Mutations in an antibody Fv directed at a DUF1905 domain-containing protein

The target was a bacterial DUF1905 domain-containing protein: MNPNYSLARFTAILQKSTEKRGWTYVIWPESASFFGTRARVKVRASAEGEVFEGSFMPLGDGNHKLPLKGNFLELIEKEVGDQVSISILERLDTGPTCDIS

The starting antibody Fv, numbered sequentially along each chain, was: VH: QVHLQQSGAELMKPGASVKISCKATGYLLKNHYLEWVKQRPGHGLEWLGEIYAGDGKSHYNEKFKGKATFTTDTSSNTAYMQLSSLTSEDSAVYYCSRTDDDETFLYWGQGTSVTVSS VL: DIVMTQATPSIPVTPGESVSISCRSNKSLKDKEGIDYLYWFLQRPGQSPRLLIFRASNLVSGVPDRFSGSGSGTAFTLRISRVEAADVGIYFCLQAVDPTDTFGAGTKLELK

The predicted pose of the binder on its target:
């Protein structure tokens, strides 16, 4: 695959919830429109040039959050409050879905 | 590669305070949660709470709030737990453990024995 | 706090037997996504706990496939097929759905 190929790109600020064991995540406001669904969407993506698999998780308001794991944050040398550049490389949902209907 | 090395055993008198260290190697603490767990014979395992090293914020089991205090030093990649006003009920083995995302309690320190005797 | 009950404190076994260890909670361990946050650990004598099963039924990498987890909601089972001497120790369940994590009291597996 050409390393410059991507389906979409966005930048976002890393956030963390204050609840116990809260995840670090980014929000992409265009995600529901882009994917055509407000349900969970699994992707292959890159952040700061490093590839990962992640899931856009529903927020309940029609938007998604994309969690990033602590080991991956260490790899890309980022932490809560930093800006990250995300590229969506591939949608990994392989089954039938009725989510957007 | 992930390793959590705890400080050595402590023999303490009632009323004293003790500080236990947990040094991480193979990863950086700052993007992870560290859990503290108490084990006494006959009382099993009790979760004391957790700290997120990146912001220094803790969530305590209400039962141990005021008894245990968690801190981290990210420059030395080491977490600490202080136990105050020690009594015989604080005699236990104390563990640190890493939790991150779906790796809940996957990595454990070797345990630190604290003995409180009159 | 969610109360975790392991009703059997000790199970004597003969190597080669299969055994089941039970764990029950007084409240559902499902999060809002329907995922059961139930974990199984083994602690061998003189050792730290070792995670075996995460989220009720998922085997940790490197744990023998003789171990399996099942159950949902408030009732969970750890099954060990063909018990070996290395399987002796105390087995704990843990819930991690509540603001306070709580462990079961443990079930000791010991050779006859």
């Amino acid at each position: 695959m050409n390393p410059n190929y991507s389906l979409a790109r966005f930048t976002a600020i890393l956030q963390k919830s204050t609840e116990k064991r809260g995840w670090t995540y980014v929000i992409w406001p265009e995600s529901a429109s882009f994917f055509g669904t407000r349900a969970r969407v699994k992707v292959r993506a890159s952040a700061e040039g490093e590839v990962f698999e992640g899931s856009f998780m529903p927020l309940g308001d029609g938007n998604h959050k994309l969690p990033l794991k602590g080991n991956f944050l260490e790899l890309i040398e980022k932490e809560v409050g930093d800006q990250v550049s995300i590229s969506i490389l591939e949608r990994l949902d392989t089954g039938p879905t009725c989510d957007i209907s | 590669q992930v390793h959590l090395q705890q400080s050595g055993a402590e023999l303490m008198k009632p009323g004293a305070s003790v500080k236990i260290s947990c040094k991480a190697t193979g990863y950086l603490l700052k993007n992870h949660y560290l859990e503290w767990v108490k084990q006494r014979p006959g009382h099993g395992l009790e979760w004391l709470g957790e700290i997120y090293a990146g912001d220094g914020k803790s969530h305590y089991n209400e039962k141990f709030k005021g008894k245990a205090t968690f801190t981290t030093d990210t420059s030395s990649n080491t977490a600490y737990m202080q136990l105050s006003s020690l009594t015989s009920e604080d005699s236990a083995v104390y563990y640190c453990s890493r939790t991150d995302d779906d790796e809940t309690f996957l990595y454990w320190g070797q345990g630190t024995s604290v003995t409180v005797s009159s | 706090d969610i109360v975790m009950t392991q009703a059997t404190p000790s199970i004597p076994v003969t190597p080669g037997e299969s055994v089941s260890i039970s764990c029950r909670s007084n409240k559902s361990l499902k999060d809002k996504e329907g995922i059961d946050y139930l974990y199984w650990f083994l602690q061998r004598p003189g050792q730290s706990p070792r995670l075996l099963i995460f989220r009720a039924s998922n085997l940790v990498s490197g744990v023998p496939d003789r171990f399996s987890g099942s159950g949902s909601g408030t009732a969970f089972t750890l099954r060990i097929s063909r018990v070996e001497a290395a399987d002796v120790g105390i087995y704990f369940c843990l819930q991690a759905v509540d603001p306070t994590d709580t462990f079961g009291a443990g079930t000791k597996l010991e050779l006859k």

All structures and effects on binding described here were predicted by computation, and none was measured.

(1) Heavy-chain Y52F, in CDR-H2, ranked about level with the starting design. The tyrosine had rested against target K16, and phenylalanine kept that contact while also reaching target V80, although heavy-chain Y33 no longer packed against the lysine. The hydroxyl at position 52 therefore appeared dispensable. The starting design remained the current lead.

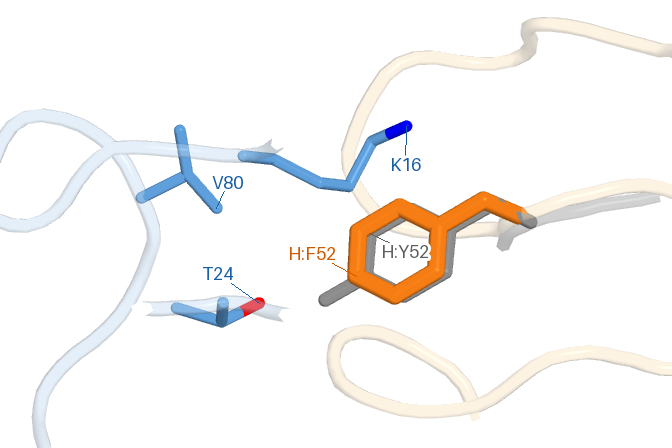
Heavy-chain Y52F, with the old side chain in gray, the new one in orange and target K16, T24 and V80 in blue. In every panel, a dashed line is a polar contact in that particular model; only those that persist from model to model count as bonds in the text.

(2) Heavy-chain R98H and F105Y, made together in CDR-H3, were predicted to be tolerated, without improving on the current lead. R98 had only grazed target N71, and histidine made no lasting contact, while either ring at position 105 merely brushed target R21. Heavy-chain H32 and D100 gained hydrogen bonds to target N71, but these brought no evident benefit, and neither mutation was kept.

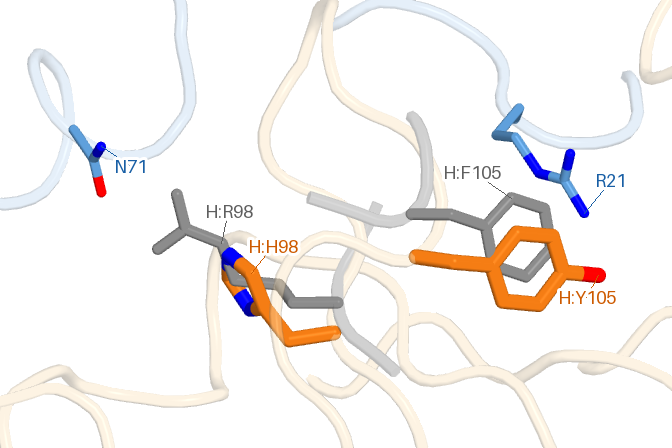
Heavy-chain R98H and F105Y with target R21 and N71.

(3) The variant combining heavy-chain L28A and Y33F, both in CDR-H1, came out even in the prediction and was set aside. Alanine gave up the packing and the backbone hydrogen bond that L28 had made with target E74. Phenylalanine lost the tyrosine's hydrogen bonds to target K16 and the G22 backbone, but its ring still lay against target K16, R21 and G22. The lost interactions thus seemed to contribute little on balance.

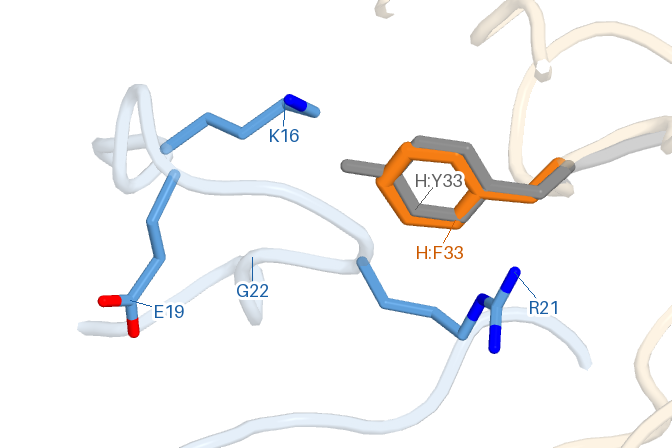
Heavy-chain Y33F with target K16, E19, R21 and G22.

(4) Heavy-chain K57L, in CDR-H2, was predicted to be advantageous, and this variant became the current lead. The lysine had found no stable partner, whereas leucine settled against T18 in a target loop. Heavy-chain Y33 meanwhile lost its hydrogen bond and packing with target K16. The gain may have come from the new nonpolar contact, or from removing a positive charge near a stretch of the target that already carried K16, K20 and R21.

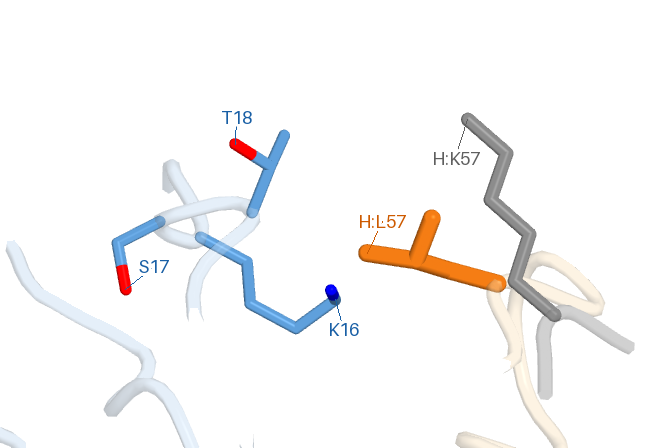
Heavy-chain K57L with target K16, S17 and T18.

(5) With heavy-chain Y52G, the design scored far below the current lead, and the mutation was dropped. The tyrosine ring had packed against target K16, which glycine scarcely reached. A new salt bridge from heavy-chain K30 to target E79 and renewed packing of heavy-chain Y33 against target K16 did not compensate. Removing the ring probably uncovered part of the lysine's hydrocarbon stem, and glycine may also have loosened CDR-H2.

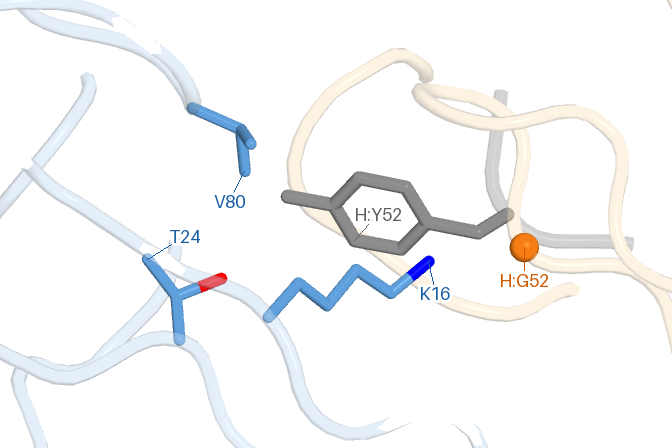
Heavy-chain Y52G with target K16, T24 and V80.

(6) Light-chain E33K, in CDR-L1, left the ranking essentially unchanged and was not carried forward. The glutamate had formed a salt bridge with target R40, and lysine instead placed a positive charge beside that arginine. Such a reversal would ordinarily be unfavorable, so the contacts did not explain the result.

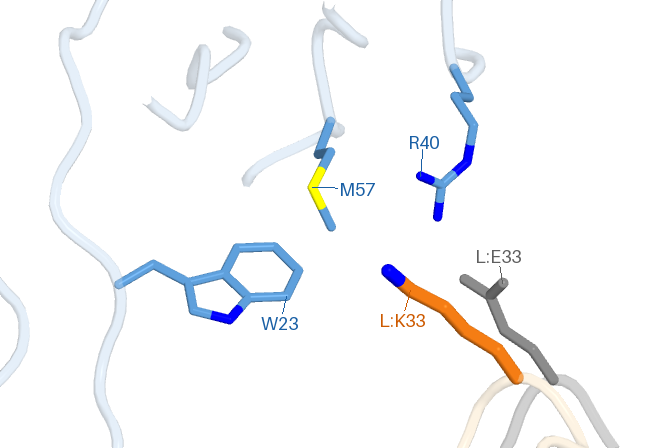
Light-chain E33K with target W23, R40 and M57.

(7) Heavy-chain N31Y and Y52F together came out ahead in the prediction, and both entered the current lead. In CDR-H1, N31 had touched target G70 and L73 and hydrogen-bonded to the backbone of target K78. Tyrosine gave up that bond but spread across target G70, L73, E74 and E79, while F52 preserved the contact with target K16. Nearby, heavy-chain K30 gained a salt bridge to target E79, and heavy-chain H32 and Y33 gained hydrogen bonds to target E74 and K16, respectively. Since Y52F alone had been neutral in the starting design, broader coverage of the target helix by Y31 was the likelier cause, although N31Y was never tested alone.

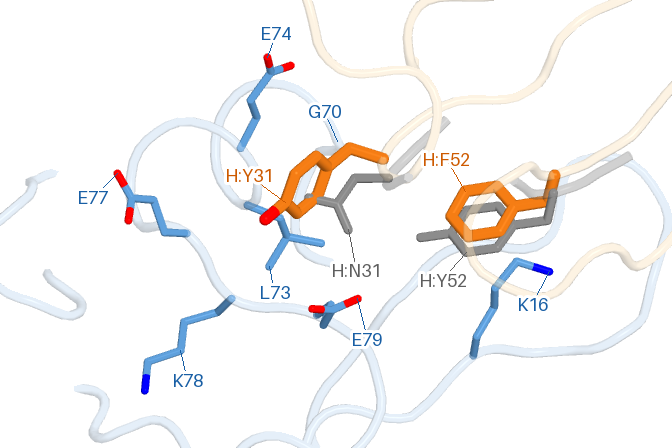
Heavy-chain N31Y and Y52F with target K16, G70, L73, E74, E77, K78 and E79.

(8) Light-chain P99D, in CDR-L3, scored on a par with the current lead and was not adopted. The proline backbone had accepted a hydrogen bond from target K20. Aspartate made only glancing contact with that lysine despite its complementary charge, while heavy-chain H59 gained a hydrogen bond to the lysine's backbone. The loss and the gain may have offset each other.

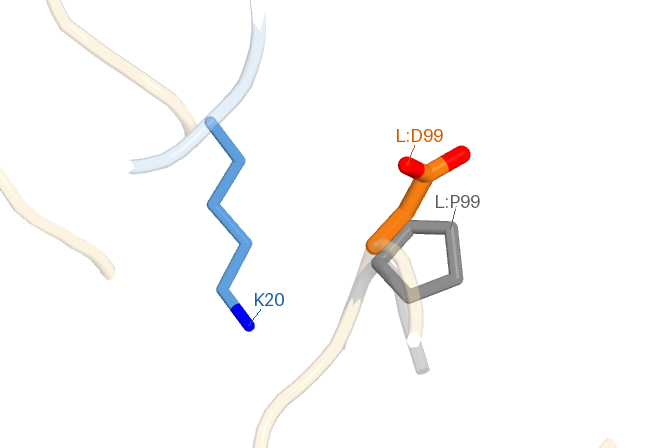
Light-chain P99D with target K20.

(9) Heavy-chain L57T was predicted to be tolerated but gave no advantage, so leucine stayed. Threonine only skimmed target K16 and T18, giving up the leucine's packing against T18 at no apparent cost. This suggested that the earlier benefit of K57L owed more to removing the lysine than to a contact specific to leucine.

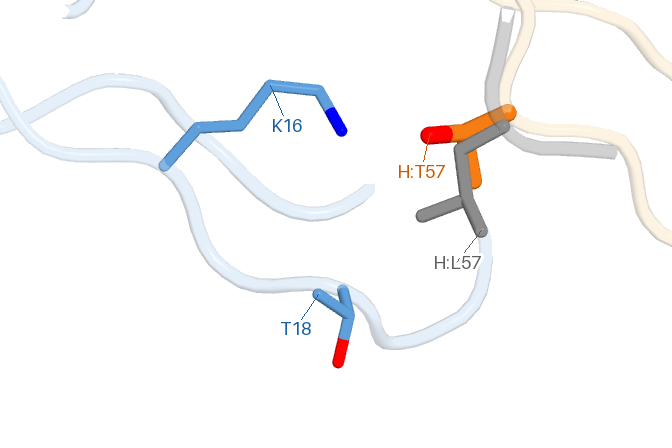
Heavy-chain L57T with target K16 and T18.

(10) The heavy-chain L28T variant ranked neither better nor worse, and the current lead stood. Threonine retained the leucine's packing and backbone hydrogen bond with target E74 and added a side-chain hydrogen bond to it. Light-chain E33 also came to rest against target R40. The added bond may have been worth little more than the bonds to water that it replaced.

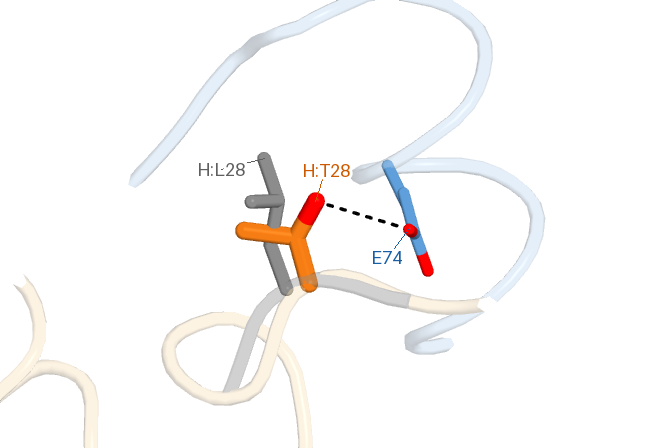
Heavy-chain L28T with target E74.

(11) Pairing heavy-chain L28R with light-chain P99T made no clear difference to the prediction, and neither was retained. Arginine kept the backbone hydrogen bond to target E74 but lost the packing and formed no salt bridge with it. Threonine lost the proline's backbone hydrogen bond to target K20. As in the earlier variants, both positions appeared permissive.

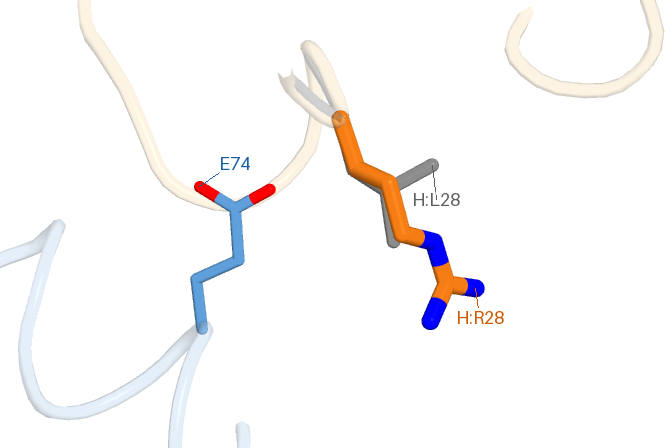
Heavy-chain L28R with target E74.

(12) Heavy-chain H32Y, in CDR-H1, scored above the current lead and was carried forward. Histidine had packed against target G70 and N71 and hydrogen-bonded to target E74. Tyrosine did the same and also leaned on E74, a packing contact that heavy-chain L28 now lost. Heavy-chain D100 gained packing with target K69 and a hydrogen bond to the target G70 backbone, and heavy-chain H59 bonded to the target K20 backbone. The larger ring plausibly fitted the helix surface more fully while still offering a polar tip to the glutamate.

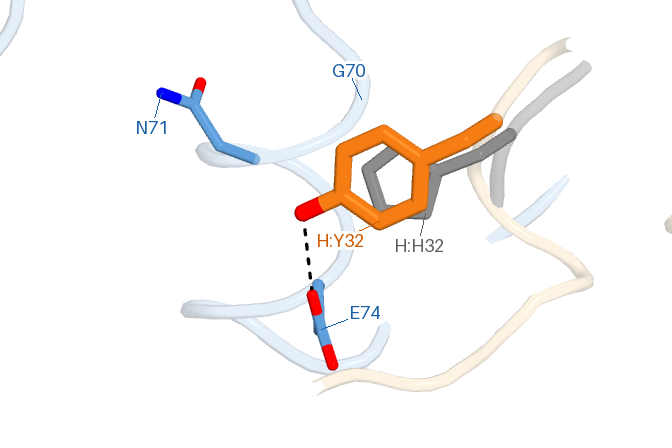
Heavy-chain H32Y with target G70, N71 and E74.

(13) Heavy-chain Y32Q combined with light-chain A96E was predicted to be damaging, and the pair was discarded. Glutamine hydrogen-bonded to target N71 but lost the ring's packing along the helix and its bond to target E74. In CDR-L3, glutamate formed a salt bridge with target R21, which alanine had hardly reached. Heavy-chain D100 lost its contacts with target K69 and G70, although it and heavy-chain R98 gained hydrogen bonds to target N71, and heavy-chain L28 again packed against target E74. Loss of the ring was a plausible cause, but the mutations were not separated, and another acid among those already surrounding target R21 could also have been costly.

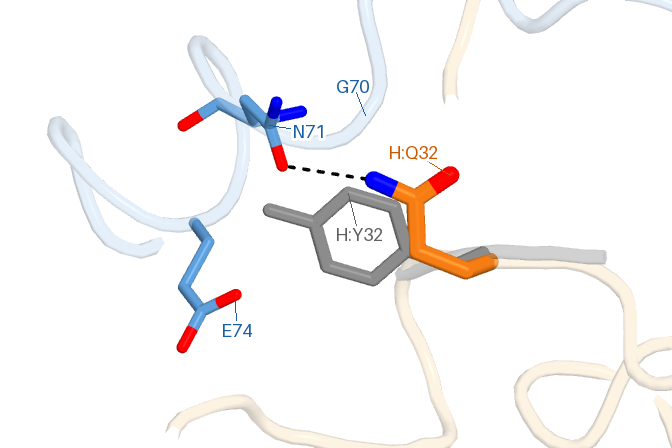
Heavy-chain Y32Q with target G70, N71 and E74.

(14) Heavy-chain L57T and H59Y, both in CDR-H2, together ranked alongside the current lead and were not kept. Threonine lost the leucine's contact with target T18. Tyrosine still lay against target K20 but lacked the histidine's packing with target E19 and its hydrogen bonds to the target T18 and K20 backbones. The salt bridge between heavy-chain D55 and target K16 also disappeared. Why these losses carried no clear penalty was not apparent from the contacts.

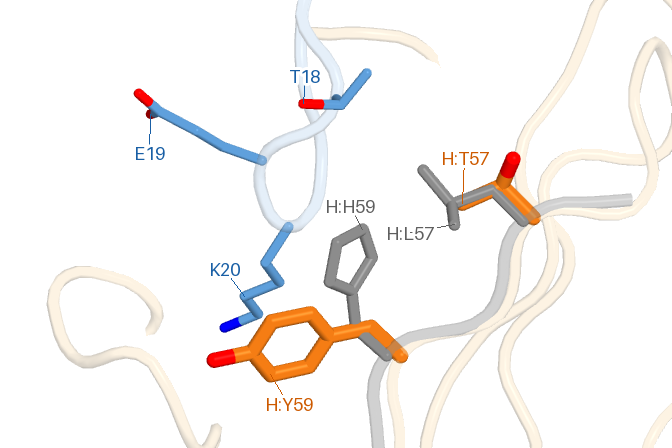
Heavy-chain L57T and H59Y with target T18, E19 and K20.

(15) Heavy-chain F52I came out behind in the prediction, so phenylalanine was retained. Isoleucine still packed against target K16, as heavy-chain D55 now did, and heavy-chain H59 gained a hydrogen bond to the target E19 backbone. Heavy-chain Y33, however, lost its packing with target G22. Taken with the tyrosine and glycine results, this suggested that a flat ring at position 52 suited the lysine's stem better than a branched side chain, and much better than none.

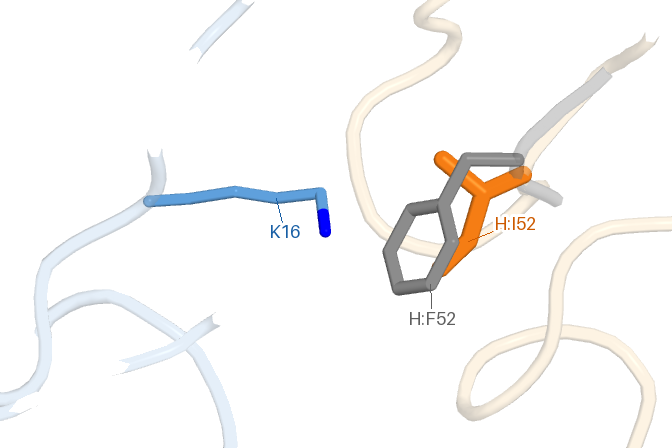
Heavy-chain F52I with target K16.

The best design overall was variant 12, which carried heavy-chain N31Y, H32Y, Y52F and K57L. It ranked far better than the starting design, and its interface was predicted with confidence.

Its sequence was: VH: QVHLQQSGAELMKPGASVKISCKATGYLLKYYYLEWVKQRPGHGLEWLGEIFAGDGLSHYNEKFKGKATFTTDTSSNTAYMQLSSLTSEDSAVYYCSRTDDDETFLYWGQGTSVTVSS VL: DIVMTQATPSIPVTPGESVSISCRSNKSLKDKEGIDYLYWFLQRPGQSPRLLIFRASNLVSGVPDRFSGSGSGTAFTLRISRVEAADVGIYFCLQAVDPTDTFGAGTKLELK

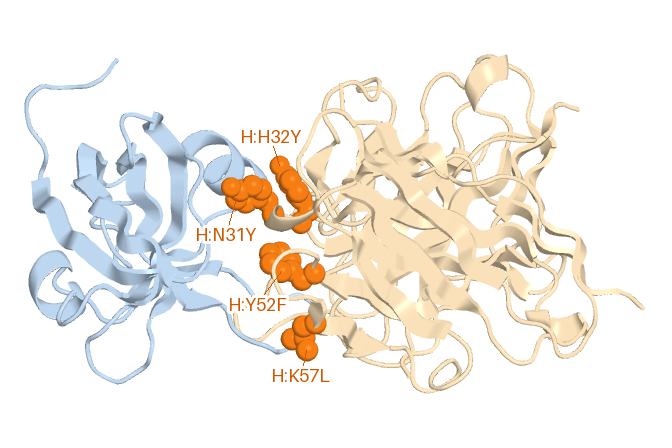
The whole final complex, with the target in pale blue, the binder in pale orange and the side chains that differ from the starting design as orange spheres.

Against this target, the predictions favored aromatic side chains at two sites. At the target helix bearing G70, N71, L73 and E74, they preferred tyrosine at heavy-chain position 32 and probably also at position 31. Beside target K16, they preferred phenylalanine or tyrosine at heavy-chain position 52. The ring at heavy-chain position 33 covered target K16, R21 and G22 and did not appear to need its hydroxyl. At heavy-chain position 57, an uncharged residue, leucine or threonine, was favored over lysine.

Acidic residues met the target's basic side chains in the final model. Heavy-chain E35 and E50 paired with target R21, light-chain D101 with target K20 and R21, and heavy-chain D102 with target K69. These were never mutated, so their importance was inferred from the structure alone. Heavy-chain position 28 and light-chain positions 33 and 99 accepted every substitution tried, and an added hydrogen bond or salt bridge was no guarantee of a better ranking. The predictions argued mainly against replacing the ring at heavy-chain position 52 with glycine or isoleucine, against keeping lysine at heavy-chain position 57, and against combining glutamine at heavy-chain position 32 with glutamate at light-chain position 96.